# Minibinder variants against a bacterial DUF503 domain-containing protein

Target sequence: MTLHLGVCRIILHLPDSGSLKDKRQVSRSLTTRIRNTFNVAVSEVEDHDLWQRLTLGVCCVSTESAHANETVSKVVEFVVDSRRDLELLDYQTEIISGV

Starting binder sequence: SNYYDKVMDLVKAGDVKKAKATAEMYMLAYLAYAQVFVELSGGKADKKDKEILEKVRELFNEFMDKLAAGASLEELIKIFKKAYELVVELVNNH

Structure prediction before any mutation:
Amino acid sequence: MTLHLGVCRIILHLPDSGSLKDKRQVSRSLTTRIRNTFNVAVSEVEDHDLWQRLTLGVCCVSTESAHANETVSKVVEFVVDSRRDLELLDYQTEIISGV
Amino acid sequence: SNYYDKVMDLVKAGDVKKAKATAEMYMLAYLAYAQVFVELSGGKADKKDKEILEKVRELFNEFMDKLAAGASLEELIKIFKKAYELVVELVNNH
Repeated sequence: MTLHLGVCRIILHLPDSGSLKDKRQVSRSLTTRIRNTFNVAVSEVEDHDLWQRLTLGVCCVSTESAHANETVSKVVEFVVDSRRDLELLDYQTEIISGV
Repeated sequence: SNYYDKVMDLVKAGDVKKAKATAEMYMLAYLAYAQVFVELSGGKADKKDKEILEKVRELFNEFMDKLAAGASLEELIKIFKKAYELVVELVNNH
């Protein structure tokens, strides 16, 4: 059984965030909604000390590489469409087969 | 090359900040891989496989705690290597 990983970094700006507490609330809300909507692993990664920067790591694991890629792309669209207090700065996707 | 090699190449290059960031991302990938591997194995997943998954989860949490506490690259890489070895073990047992 060969598993494929869609690995995506989503880099967001939070212009209305004034503290790490504000960022944490946004991060928890987004990660919970992503987990409830998609079969993916998601966590805040990198830049943990920056309260106006939220970087999400998203990993989709599938027996089909096309599905892994499609799923992480849909997560990016979901994030962009989900809230008006976020600004997408960049996203980077990598597809890897095996470990 | 695989995830392990990509991180180790960054360590070798002395790019500490990028090595830490890349290892963090791949710790999430290892946890995701182990979770899905066990789920897709279904009734074939034995007690050992589920124990490996829980060890990977513990290492993920340890990595994140240590990273937040300002741990060195050397300390973080030790955790990363253990997670990699467990996922390889999980795959090789099937």

All structures and binding outcomes here are computed, not measured, and reflect a model's prediction of each variant's interface.

## Helix 2 and the target's strands and chain ends

The first mutant, Y33→F/L40→F, is expected to be a weaker binder than the start. Both positions lie on binder helix 2. Y33 rests against target L3, L5, G98 and V99, and without its hydroxyl the ring keeps all but G98. F40 retains target M1 and adds T63, while binder F37 loses M1. Either the missing hydroxyl or the extra bulk at position 40 could be responsible. The start remains the working design.

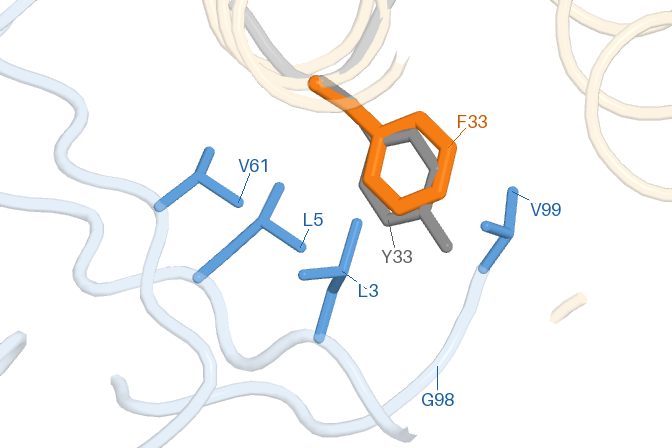
Binder edit Y33→F, with the old side chain in gray, the new one in orange, and target L3, L5, V61, G98 and V99 in blue. In every panel, a dashed line is a polar contact in that particular model; the discussion ignores those that don't recur across predictions.

M25→L, also on helix 2, is expected to enhance affinity. The methionine lies against target strand residues V7 and G57, whereas the leucine keeps only V7, so the contacts alone do not explain the gain. A less flexible hydrophobic side chain may cost less to fix in place. L25 enters the working design.

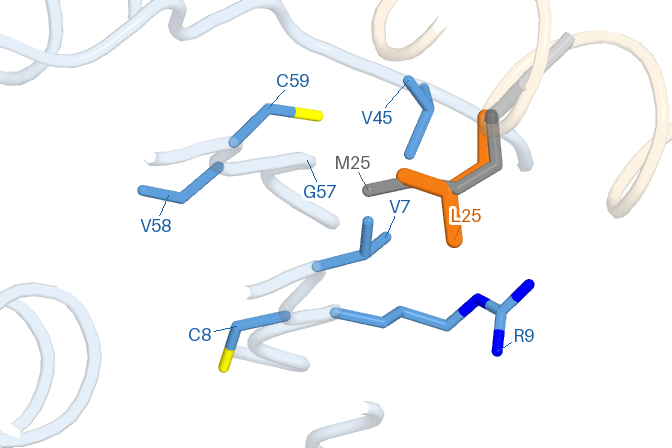
Binder edit M25→L among target residues including V7, R9 and G57.

N2→I leaves predicted affinity essentially unchanged. The asparagine, in the loop at the binder's N-terminus, touches target V99, while the isoleucine finds no lasting partner. That peripheral contact seems to contribute little, and the working design keeps N2.

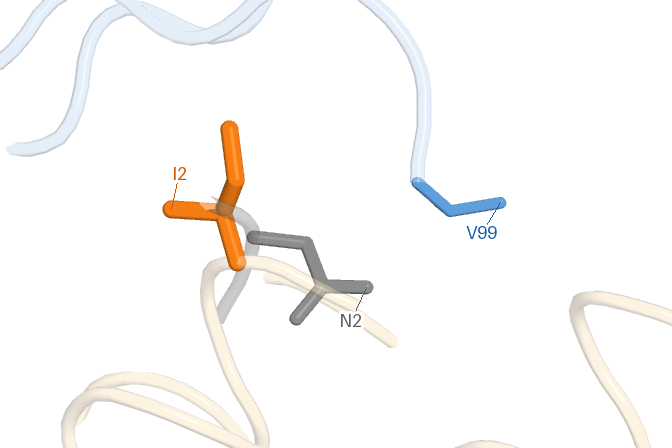
Binder edit N2→I beside target V99.

## The target's E46–H48 loop and binder helix 1

A21→D/L67→F brings a predicted gain. On binder helix 3, L67 only grazes target H48, but F67 settles against both E46 and H48. On helix 2, D21 touches target E46 as the alanine does, now placing like charges close together, and binder K17 gains a salt bridge to target D47. The aromatic contact and the salt bridge plausibly outweigh any repulsion, though neither edit is tested alone. Both are carried forward.

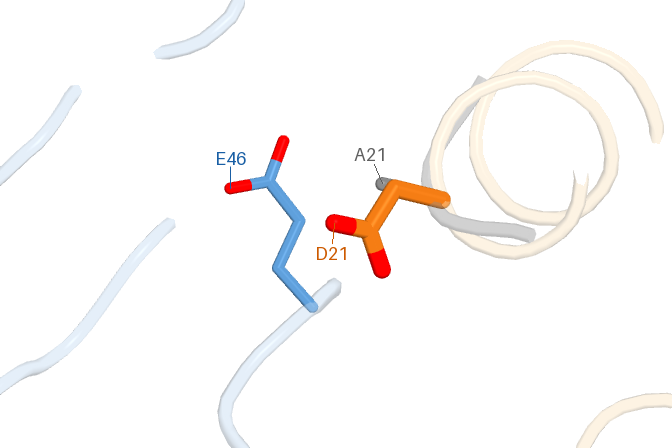
Binder edit A21→D next to target E46.

E24→L/F67→H is expected to reduce affinity. Binder E24, on helix 2, lies against target V45 and H48 and forms hydrogen bonds to H48 and the backbone of E46. A leucine side chain cannot make those bonds and retains only V45. H67 merely brushes target V45 and H48, and binder L25 loses a contact it has with target R9 in the working design. Both edits appear to loosen the hold on this loop, and neither is kept.

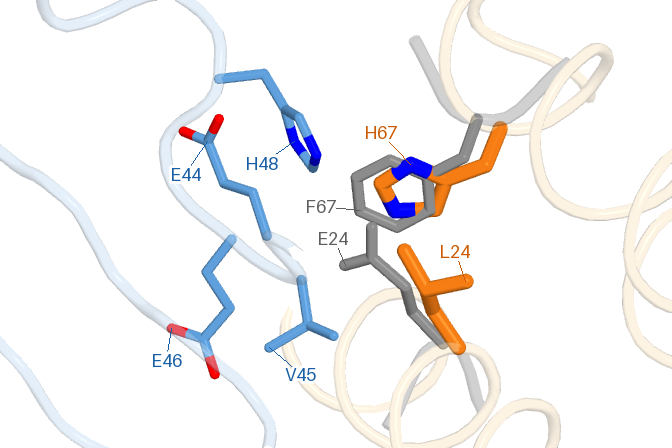
Binder edits E24→L/F67→H with target E44, V45, E46 and H48.

For D9→E, on binder helix 1, the prediction is neutral. Neither acidic side chain makes a persistent contact with the target, so the extra methylene presumably has nothing to act on. D9 stays.

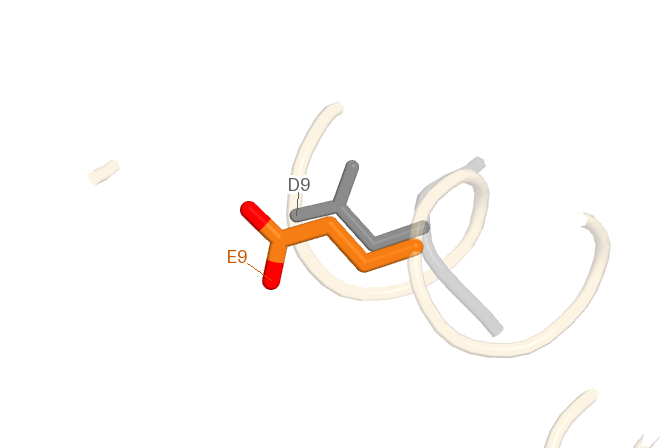
Binder edit D9→E, with no target residue near enough to be drawn.

## The middle of helix 2 against the target's strands

Y33→D gives a large predicted loss. The tyrosine covers target L3, L5, G98 and V99, while the aspartate only skims V61 and V99. Elsewhere, binder K17, F37 and V87 lose target D47, M1 and V99, respectively, although binder A29 gains target L5 and binder A68 gains target H48. A short, charged side chain is probably a poor substitute for a broad ring on this nonpolar patch. The working design retains Y33.

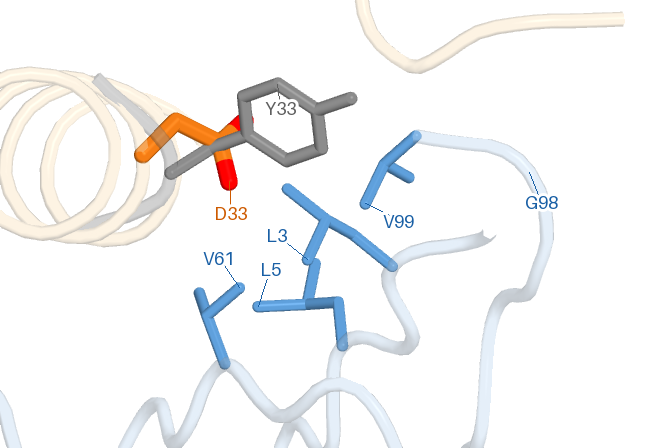
Binder edit Y33→D with target L3, L5, V61, G98 and V99.

The L28→S mutant is expected to be a far weaker binder. Binder L28 nestles among target strand residues A41, V42, S43, G57 and C59, where mostly small side chains leave room for a projecting hydrophobic group. With serine, the model cannot place the binder reliably, so there are no new contacts to read. The leucine likely acts as an anchor that a small polar residue cannot replace, and it stays.

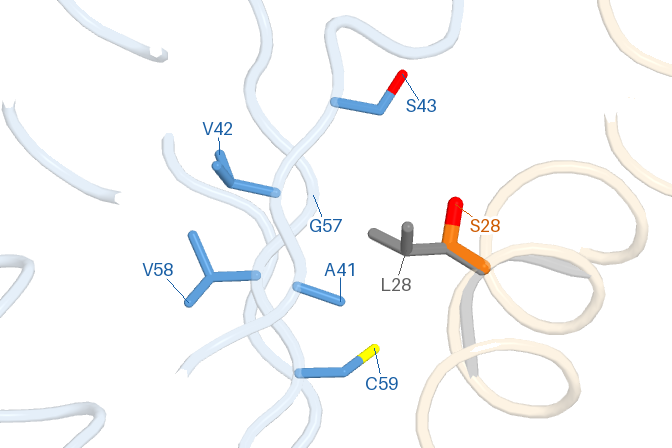
Binder edit L28→S, overlaid on the working design's pose, with target residues including A41, S43, G57 and C59.

E24→D/L28→K is expected to reduce affinity sharply. The binding arrangement is again uncertain. Aspartate may be too short to reproduce the hydrogen bonds from binder E24 to target E46 and H48, and lysine would bring a charge into the leucine's site by target G57 and C59. The serine mutant suggests that losing L28 could be enough, which leaves the cost of D24 unknown. Neither edit is adopted.

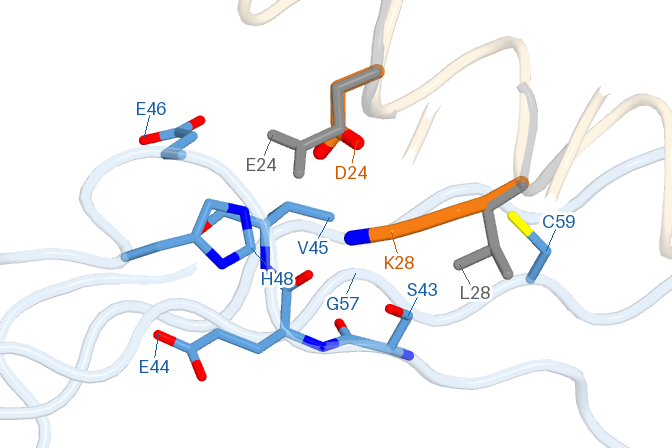
Binder edits E24→D/L28→K, overlaid on the working design's pose, with target residues including S43, E46, H48 and C59.

A29→I also brings a large predicted loss. Binder A29 sits just within reach of target L5, V7 and C59, and isoleucine presses more fully on L5 and V7. Binder L28, A32 and A68 gain contacts with target V58, C59 and H48, respectively. However, target E94 loses its salt bridge with binder K6 and its hydrogen bond with binder Y26, and target D47 loses binder K17. The bulkier side chain may shift the helix, trading polar pairings for extra packing. A29 is retained.

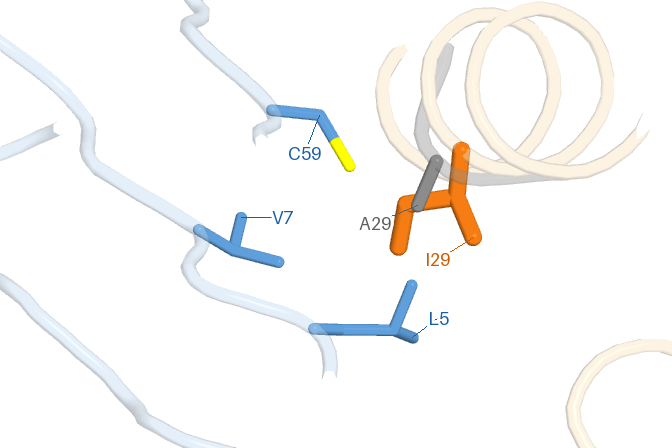
Binder edit A29→I facing target L5, V7 and C59.

K17→N/Y26→W, both on helix 2, is predicted to bind about as well as the working design. N17 gives up the salt bridge to target D47, and W26 exchanges the hydrogen bond to target E94 for nonpolar contact with L5, V7 and I96. Binder Y3 leaves target L5 and hydrogen-bonds to E94, while target C59 meets binder A32 instead of L28. These gains and losses may roughly cancel. The pair is not carried forward.

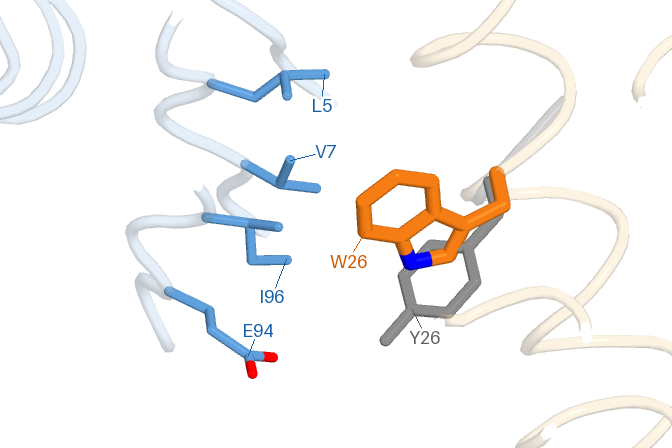
Binder edit Y26→W with target L5, V7, E94 and I96.

A29→I/V87→M is expected to bind much more weakly. I29 pushes against target L5, V7 and C59, and on binder helix 4, M87 loses the valine's contact with target V99. Binder L28, A32 and A68 gain the same contacts as with I29 alone, but binder K6 and Y26 again lose target E94, and binder L25 loses target R9. Since A29→I is very costly by itself, it could account for this result without any contribution from M87. Both edits are dropped.

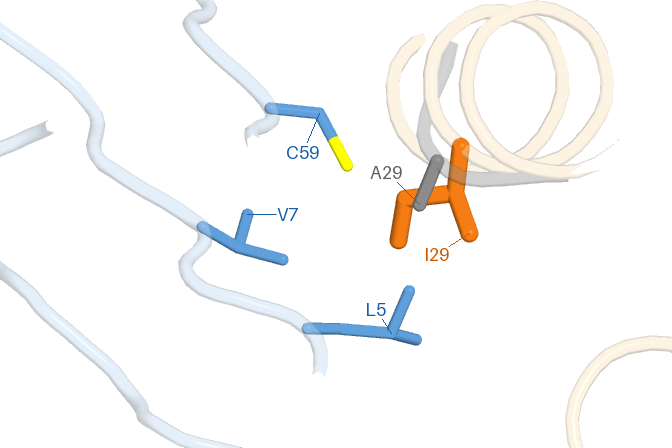
Binder edit A29→I from the double mutant, with target L5, V7 and C59.

With L28→E/A29→L, predicted affinity falls steeply. No dependable placement of the binder emerges, so the explanation rests on the old contacts. Glutamate would put a charge where binder L28 fits against the target's strands, and leucine would add bulk where alanine already reaches target L5, V7 and C59. Either change could be disruptive, in line with the other substitutions at these positions. The working design is unchanged.

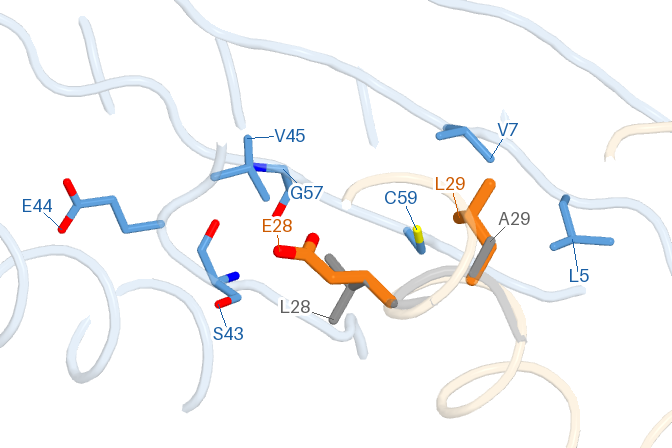
Binder edits L28→E/A29→L, overlaid on the working design's pose, with target residues including L5, V7, S43 and C59.

## The interface edges around target E46, H48 and I96

D21→N/S72→K makes no appreciable difference to predicted binding. N21 still touches target E46 and removes the pairing of like charges, but the salt bridge from binder K17 to target D47 disappears, perhaps offsetting that relief. Binder loop position 72 has no stable target contact as either serine or lysine. D21 and S72 remain.

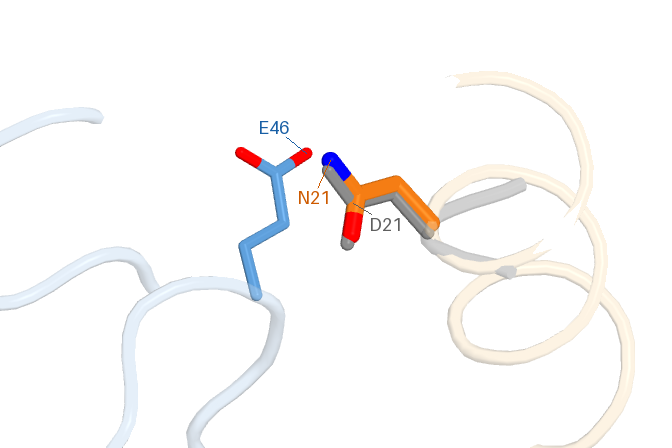
Binder edit D21→N beside target E46.

Y3→M/A68→L is expected to be a stronger binder. On binder helix 1, Y3 touches target L5 and I96, and M3 keeps only I96. On helix 3, A68 has no consistent partner, whereas the longer L68 reaches target H48, which binder E24 and F67 also contact. Fuller enclosure of that histidine is a plausible source of the gain, but the effects of the two edits are not separated. Both join the working design.

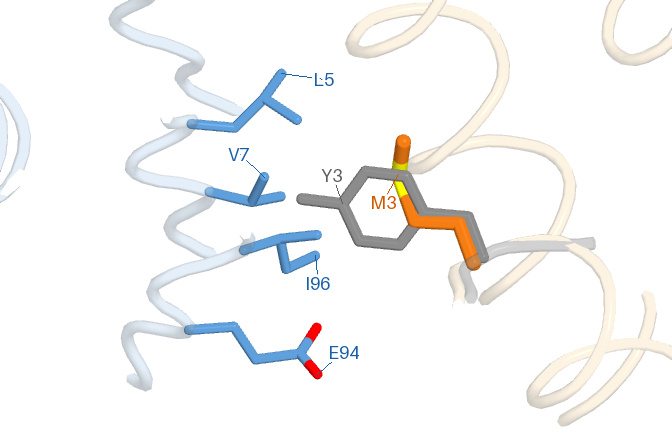
Binder edit Y3→M with target L5, V7, E94 and I96.

With M64→L, on binder helix 3, predicted affinity holds steady. The methionine makes glancing contact with target S43, E44 and H48, and the leucine with H48 alone. Binder N2 also loses a hydrogen bond to the backbone of target V99. These contacts appear marginal, and M64 is kept.

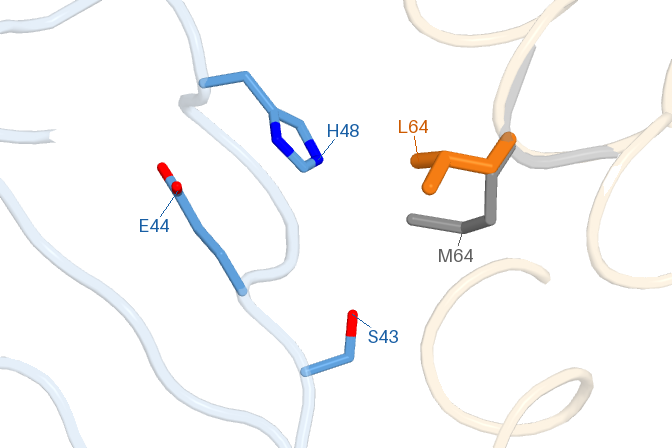
Binder edit M64→L near target S43, E44 and H48.

## The whole interface

The best design overall carries Y3→M/A21→D/M25→L/L67→F/A68→L. It is expected to be a far stronger binder than the start, and its interface is modelled with confidence.

Final binder sequence: SNMYDKVMDLVKAGDVKKAKDTAELYMLAYLAYAQVFVELSGGKADKKDKEILEKVRELFNEFMDKFLAGASLEELIKIFKKAYELVVELVNNH

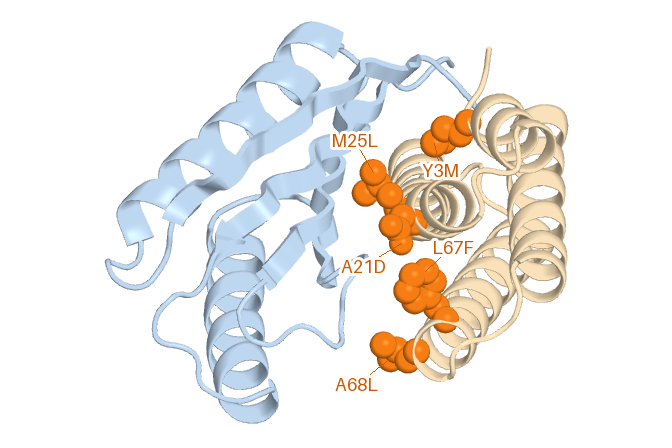
The final complex, with the target in pale blue, the binder in pale orange, and side chains that differ from the start as orange spheres.

The predictions favor a binder that lays a closely fitted hydrophobic face of helix 2 across the target's strands. On that face they prefer leucine at 28 to fill the site by target G57 and C59, a small alanine at 29, and leucine over methionine at 25, against target V7. Tyrosine at binder position 33 suits the nonpolar patch around target L3, L5 and V99.

At the target's E46–H48 loop, the favored arrangement combines hydrogen bonds from binder E24 with large nonpolar side chains at binder positions 67 and 68, although this evidence comes entirely from paired edits. Binder M3 and D21 likewise arrive in pairs, and their own contributions are unresolved. Polar contacts to target E94, supplied here by binder K6 and Y26, seem worth preserving, while binder positions 2, 9, 64 and 72 tolerate the substitutions tried.

The predictions weigh most heavily against a small polar or charged residue at binder position 28, aspartate at 33, and added bulk at 29, even where that bulk creates new contacts.